Side-chain changes in a minibinder against an Arthrobacter acetyltransferase

The starting design was a 63-residue minibinder, modelled with two helices and their connecting loop lying against an acetyltransferase from an unclassified Arthrobacter. All structures and effects on binding described here were computed, and none was measured.

Target sequence: MTTISESIPPTAEALTLYAAVGWTAYTRDPARLERSLAGSHLVLTARDDAGTLLGLARTVSDGESICYLQDILVAPAARRSGIGRALLQDIRHRYQQCMFLALTTDAEGTPDATGSHPFYASMGFRRHADLGLAAFGLRP

Starting binder sequence: NDDEEEEELEELFRERLEIFAQALANVARDQPGDPELMAKVIAQAITQLLPLYLRMQAKKAAQ

Co-folded model of the target and the binder:
């Protein structure tokens, strides 16, 4: 039984989850992870009946014009359980009146894109270009 | 029933163990010079696994 809740997990649990998925950008700076979670508009956790943190999603949003899905991650051991879909469905419901839900993910042609692009497409997301948009980024 | 509860507890223990094993393996591979991070993940593993282990042992002792 997996329960999705709006909550910010203790940093030690979050670090373990981020480490389990291998996201070193976050595990190299735990204080930044802590501040990022605290500064998120929404943090959802997925936990089993014993309270194990199995998944997390977080957004940046004003609640009205834009919701940016910053992170969605599921522990590798729990990936076959539909947790990622449940997290994203909950976000879509909570932000259904927002003018735009956006994310960026793995570049086309990379190994990780093989799984992530079909997942987001199945959830109704379209490429930015198909919506008449281009995505620009800057690494400061 | 007791058999179903014991199987559920064992499955939960294995799931948590696998999560922590993967986290520890990733830290060792990707951040080998960060003993403080390793210690944090180990401490979290003990916090989450030891109670389950003790519950499993208590159920076996009661049989």
């Amino acid at each position: 039984m997996t329960t999705i809740s709006e909550s910010i997990p203790p940093t030690a649990e979050a670090l373990t989850l981020y480490a389990a998925v291998g996201w070193t950008a976050y595990t190299r700076d735990p204080a930044r992870l802590e501040r990022s979670l605290a500064g998120s508009h929404l943090v959802l956790t997925a936990r089993d009946d014993a309270g194990t943190l199995l998944g997390l999603a977080r957004t940046v949003s004003d609640g009205e014009s834009i919701c940016y899905l910053q992170d969605i991650l599921v522990a590798p051991a729990a990936r076959r359980s539909g947790i990622g879909r449940a997290l994203l469905q909950d976000i879509r419901h909570r932000y259904q009146q927002c003018m735009f839900l956006a994310l960026t993910t793995d570049a086309e042609g990379t190994p990780d894109a093989t799984g992530s692009h079909p997942f987001y497409a199945s959830m109704g997301f379209r490429r930015h270009a198909d919506l008449g948009l281009a995505a620009f980024g800057l690494r400061p | 029933n007791d058999d179903e509860e014991e199987e559920e507890l064992e499955e939960l223990f294995r799931e948590r163990l696998e999560i922590f094993a993967q986290a520890l393996a990733n830290v060792a591979r990707d951040q080998p010079g960060d003993p403080e991070l390793m210690a944090k993940v180990i401490a979290q593993a003990i916090t989450q696994l030891l109670p389950l282990y003790l519950r499993m042992q208590a159920k076996k002792a009661a049989q």

The binder's first helix supplied most of the interface. Its Leu12 and Arg16 met the target loop running from Asp48 to Leu53, its Glu18 and Ile19 lay against target Ala77 and Ala75, and its Phe20, Gln22, Ala23 and Asn26 followed the target helix bearing Thr16, Ala19 and Ala20. Gln31 in the binder's loop and Leu37 in its second helix both reached target Thr27. Each mutant was compared with its parent, the best design up to that point.

The Q44S mutation shortened a second-helix glutamine that rested against target Ala12 and Glu13. The mutant outperformed the starting design in silico and became the parent. Ser44 stayed against Ala12 and formed hydrogen bonds to that residue's backbone and to target Thr16. A short side chain probably placed its polar group better against this helix, although contacts along the binder's first helix also shifted.

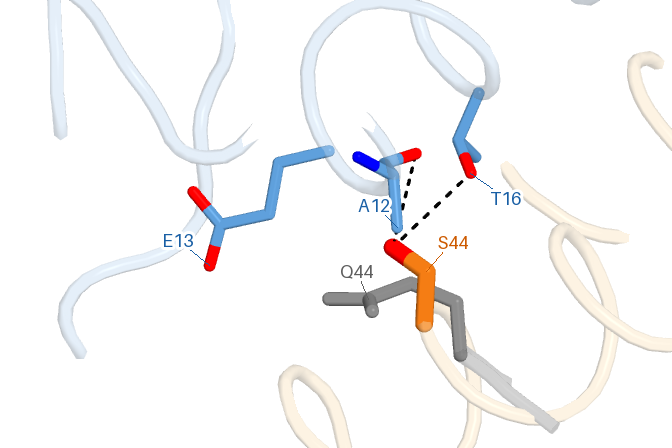
Q44S beside target Ala12, Glu13 and Thr16, with the old side chain in gray, the new one in orange and target residues in blue. The close-ups each come from a single predicted structure, whose polar contacts are dashed; the text counts only contacts that most of the models share.

E15P put proline in the first helix, replacing a glutamate that only grazed target Ala77. This mutant ranked far worse, and no reliable binding arrangement was predicted for it. Proline lacks the backbone amide hydrogen that helical hydrogen bonding needs, so it may have distorted the binder's main contact helix.

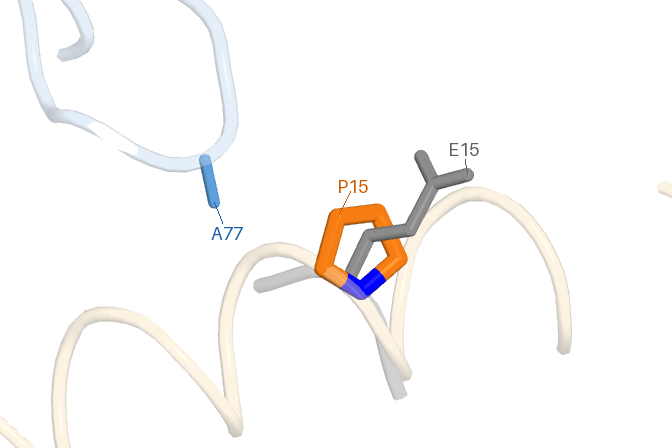
E15P overlaid on the parent's pose, near target Ala77.

In the second helix, V41Q exchanged a valine touching target Thr16 for a longer, polar residue. The change was computed to be unfavorable. Gln41 made only glancing contact with target Leu15, Thr16 and Ala19, and several first-helix contacts rearranged. Compact, nonpolar valine seemed to suit this surface better.

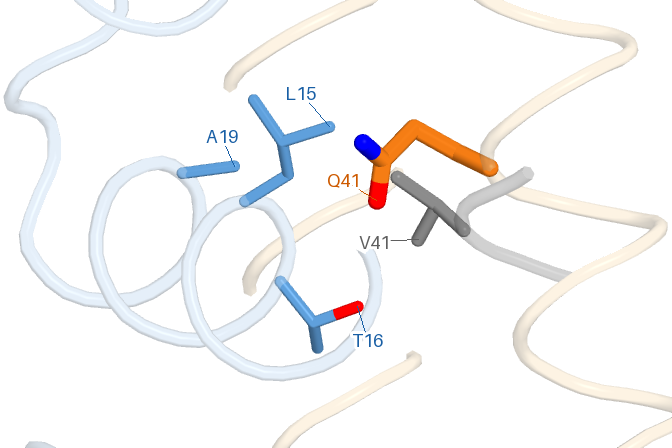
V41Q with target Leu15, Thr16 and Ala19.

R16Y replaced a first-helix arginine that formed a salt bridge with target Asp48 and lay against target Thr52 and Leu54. The result was a far poorer predicted binder that could not be placed on the target with confidence. Tyrosine removed the charge pairing, and its rigid ring may have been hard to accommodate beside the target loop.

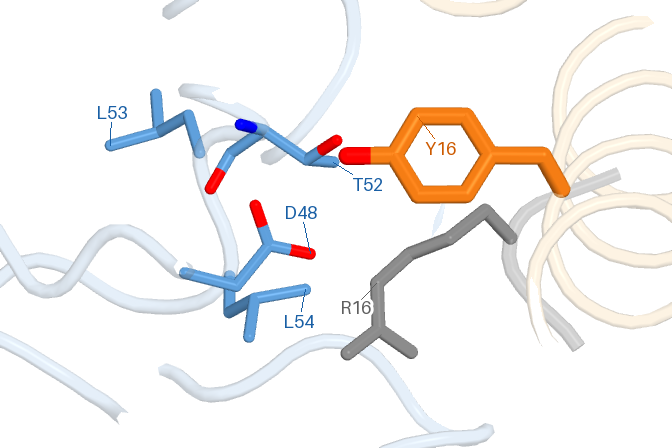
R16Y overlaid on the parent's pose, with target Asp48, Thr52, Leu53 and Leu54.

E15R reversed the charge of binder Glu15, which brushed target Ala77 and had sat near target Asp48 in the starting design. The mutant ranked better and was carried forward, now holding Q44S + E15R. Arg15 formed a salt bridge with Asp48 and leaned on target Leu54, taking over both roles from binder Arg16, which gained a hydrogen bond to the backbone of target Ala50. Binder Leu12 also gained contact with Asp48 and Ala50. Facing the aspartate with an opposite charge was the likely benefit.

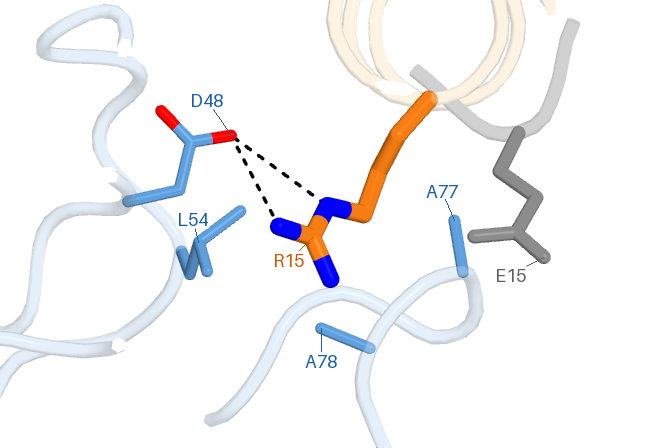
E15R with target Asp48, Leu54, Ala77 and Ala78.

R15L then put leucine in place of that arginine, which bridged to target Asp48 and touched Leu54. It underperformed the parent in silico by a wide margin. Leu15 of the binder still met target Leu54 and reached Ala77, but the salt bridge was gone, and binder Leu12 and Leu52 lost contacts with the target loop. Nonpolar contact apparently could not stand in for the charge pair.

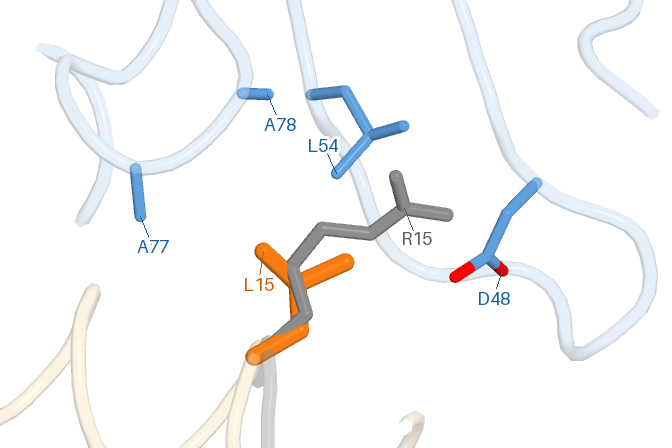
R15L with target Asp48, Leu54, Ala77 and Ala78.

P35Y changed a second-helix proline that had no consistent contact with the target. Predicted binding was essentially unchanged, and the parent was retained. Tyr35 found no lasting partner either, which probably explained the neutral result, even though binder Arg15 picked up contacts with target Ala77 and Ala78.

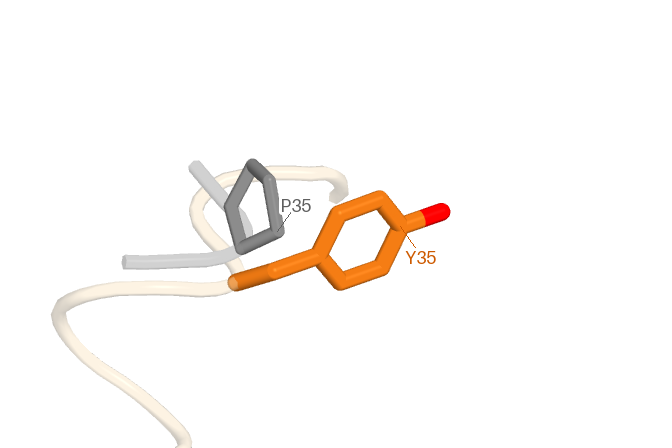
P35Y, with no target residue near enough to be drawn.

D30N removed the charge from a first-helix aspartate lying against target Thr24 while preserving its shape. The mutant ranked worse. Asn30 touched the same threonine and no other contacts changed, so the contacts offered no explanation.

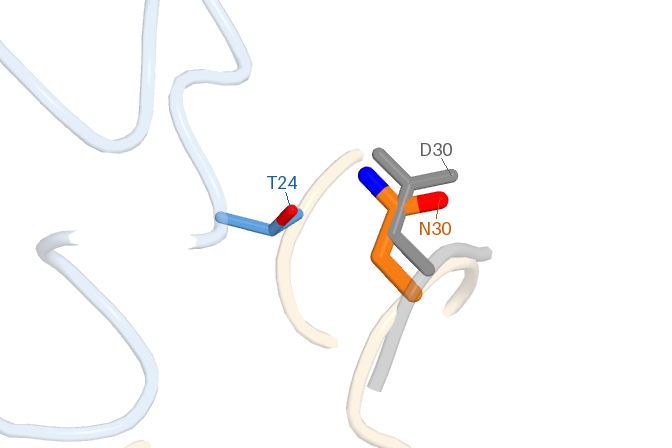
D30N beside target Thr24.

I19E introduced an acid at a first-helix isoleucine that rested on target Ala75. It was computed to be strongly unfavorable, and the binder's placement became uncertain. The target's leucines and alanines make this region largely nonpolar, so a carboxylate would probably have shed water without finding a compensating partner.

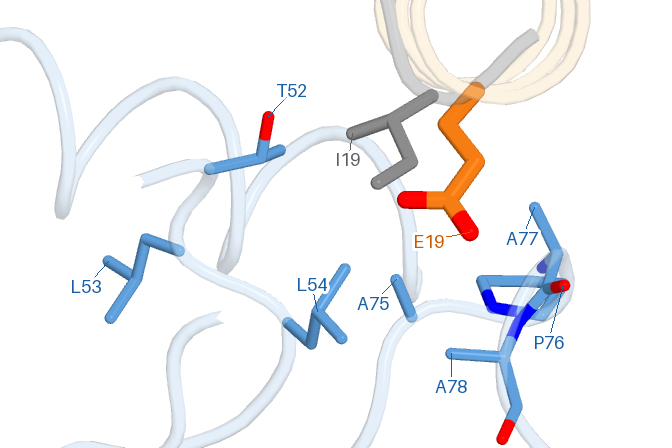
I19E overlaid on the parent's pose, with target Thr52 to Leu54 and Ala75 to Ala78.

One position earlier, E18P replaced a glutamate in contact with target Ala77. This mutant was a much poorer predicted binder. Pro18 hardly reached Ala77, and binder Leu12, Arg15 and Leu52 lost their packing against target Asp48, Leu54 and Ala50, respectively. Losses so widely spread suggested that proline had disturbed the helix and the way it sat.

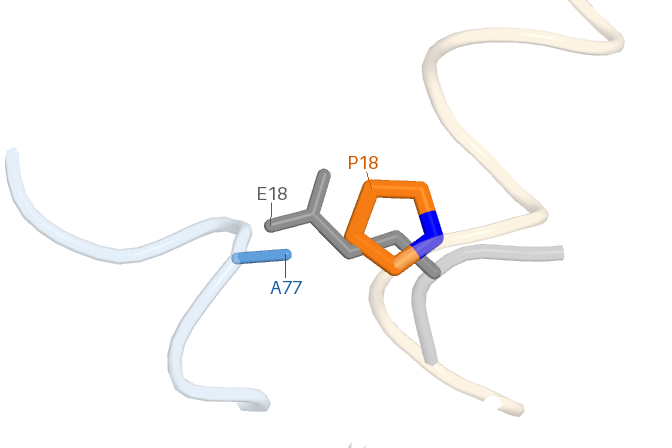
E18P beside target Ala77.

R16A trimmed the binder arginine that now lay along target Thr52 and hydrogen-bonded to both that residue and the backbone of target Ala50. The mutation was computed to be favorable, making Q44S + E15R + R16A the parent. Ala16 only skimmed Thr52, while binder Arg15 gained contact with target Ala78 and binder Gln31 gained a hydrogen bond to the backbone of target Thr27. With Arg15 already pairing with the target's aspartate, removing a bulky neighbor of like charge may have let the helix settle, outweighing the lost hydrogen bonds.

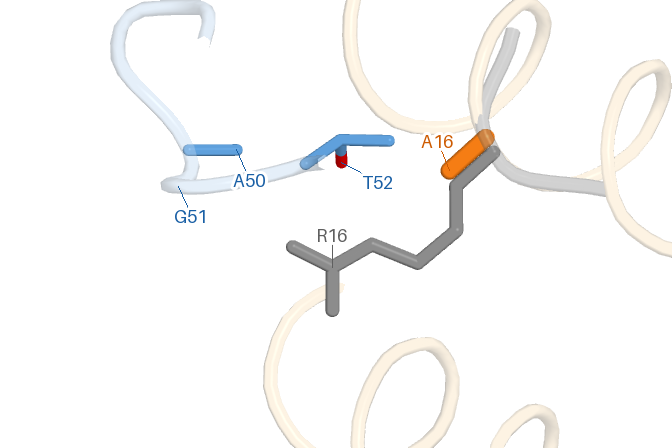
R16A with target Ala50, Gly51 and Thr52.

A23Q lengthened a first-helix alanine that sat against target Thr16, Ala19 and Ala20. The mutant ranked far below the parent and yielded no dependable pose. The binder and target helices approached closely here, probably leaving room for a methyl group and little more.

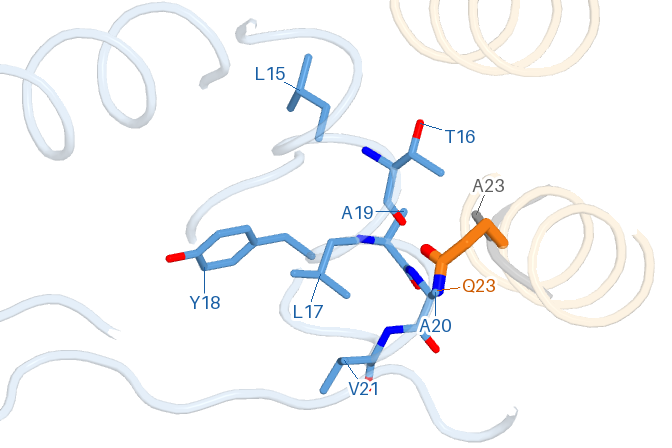
A23Q overlaid on the parent's pose, with target residues Leu15 through Val21.

R15A removed most of the binder arginine that paired with target Asp48 and lay against target Leu54 and Ala78. The mutant underperformed in silico. Ala15 scarcely reached Asp48, and losing the salt bridge and the packing beside it was the likely cost. The drop was smaller than with leucine, though the two mutations had been made in different parents.

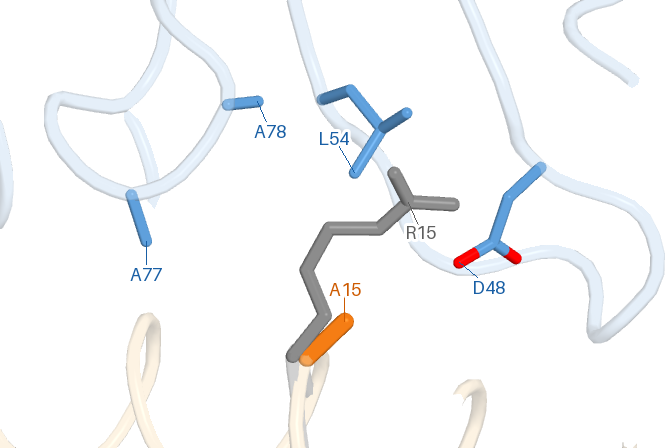
R15A with target Asp48, Leu54, Ala77 and Ala78.

In the binder's loop, Q31F replaced a glutamine that touched target Thr27 and Arg28 and hydrogen-bonded to both the side chain and backbone of Thr27. It underperformed heavily in silico. The binder adopted a different pose, with Phe31 against target Pro30 and Ala31. A phenyl ring cannot reproduce an amide's hydrogen bonds, which had probably helped hold this end of the binder in place.

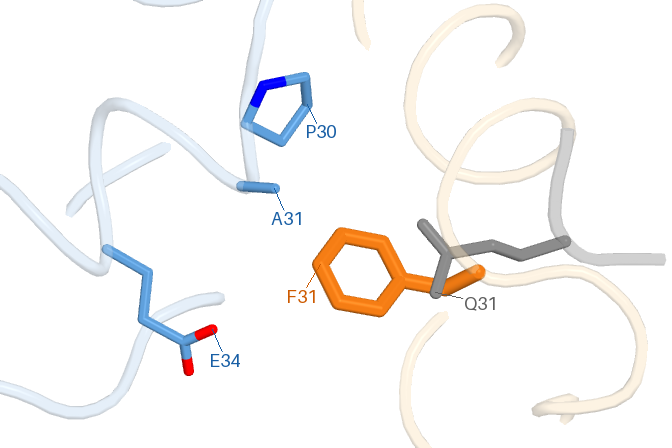
Q31F near target Pro30, Ala31 and Glu34, with the parent overlaid on the mutant's pose.

Q31A cut the same glutamine, the partner of target Thr27 and Arg28, back to a methyl group. This gave a poorer predicted binder, though the drop was smaller than with phenylalanine. The new alanine had no persistent target contact. Together, the two mutants suggested that the glutamine's contacts were useful in themselves and that an aromatic ring added a further disturbance.

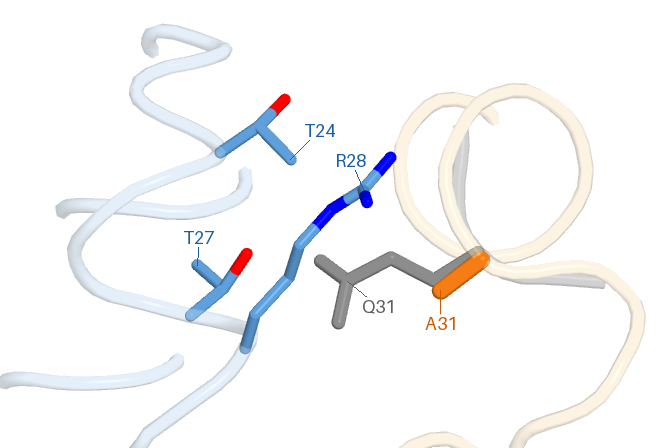
Q31A with target Thr24, Thr27 and Arg28.

V41Q was made again in the current parent, where binder Val41 only lightly touched target Thr16. This time it ranked far worse, with no trustworthy placement on the target. Glutamine again seemed ill suited to the site, perhaps more so after the intervening mutations had adjusted the fit. The same mutation could thus carry different predicted costs in different parents.

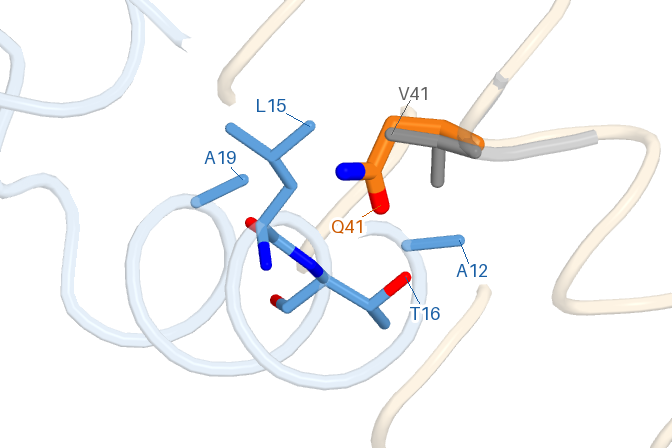
V41Q overlaid on the parent's pose, with target Ala12, Leu15, Thr16 and Ala19.

A16L enlarged the first-helix alanine that just reached target Thr52. The change was computed to be highly unfavorable. Leu16 made fuller contact with Thr52, but binder Arg15 lost its contact with target Ala78. Taken with the tyrosine and arginine results, this suggested that bulk at binder position 16 interfered with the seating of the helix, even when it added local contact.

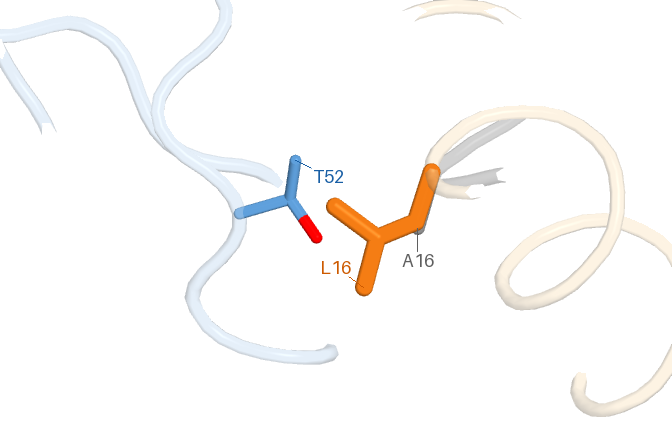
A16L beside target Thr52.

K40N put a shorter, neutral residue in place of a second-helix lysine that grazed target Ala12, Leu15 and Pro30. The mutant ranked about level with the parent and was not carried forward. Asn40 brushed only target Leu15, so the lysine's charge and faint contacts had probably contributed little.

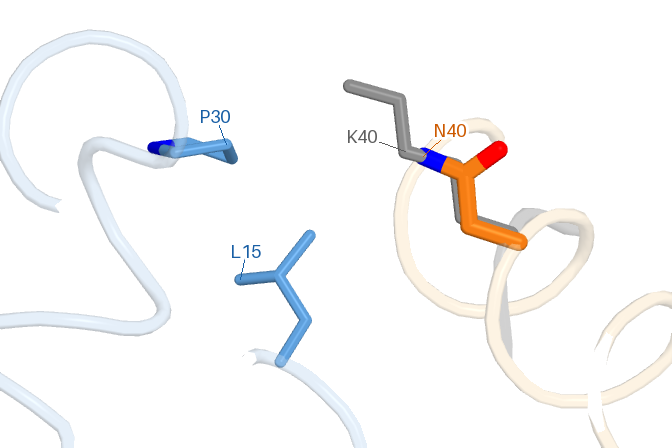
K40N with target Leu15 and Pro30.

The best design overall was Q44S + E15R + R16A. It ranked far better than the starting design, and its interface was predicted with confidence.

Final binder sequence: NDDEEEEELEELFRRALEIFAQALANVARDQPGDPELMAKVIASAITQLLPLYLRMQAKKAAQ

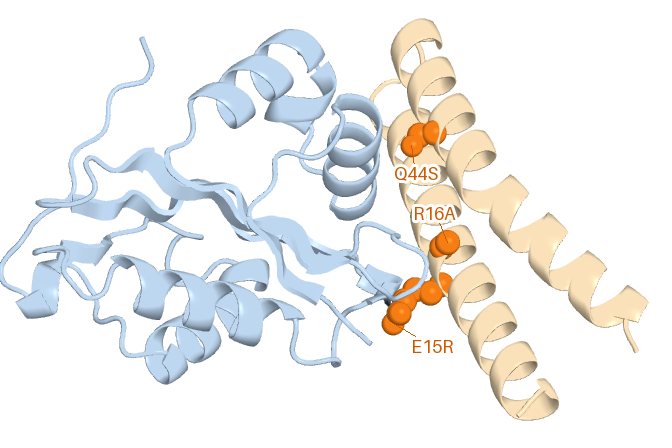
The whole final complex, with the target in pale blue, the binder in pale orange and the side chains of Q44S + E15R + R16A as orange spheres.

Against this target, the predictions favored an unbroken first helix lying close to the surface, with polar anchors at both ends of the contact. At one end, arginine at binder position 15 paired with target Asp48, helped by a small alanine at binder position 16. At the other, binder Gln31 hydrogen-bonded to target Thr27. Between them, the preferred binder residues were nonpolar Ile19 against target Ala75, small Ala23 against target Thr16, Ala19 and Ala20, and aspartate over asparagine at position 30. Binder Leu12, Phe20, Gln22, Asn26 and Leu37 also lined the interface but were never varied. On the second helix, the predictions favored compact Val41 and short, polar Ser44, while positions 35 and 40 tolerated the mutations tried. They argued against proline within the first helix, loss of the arginine at 15 or the glutamine at 31, an acid at 19, and larger side chains at 16, 23 or 41.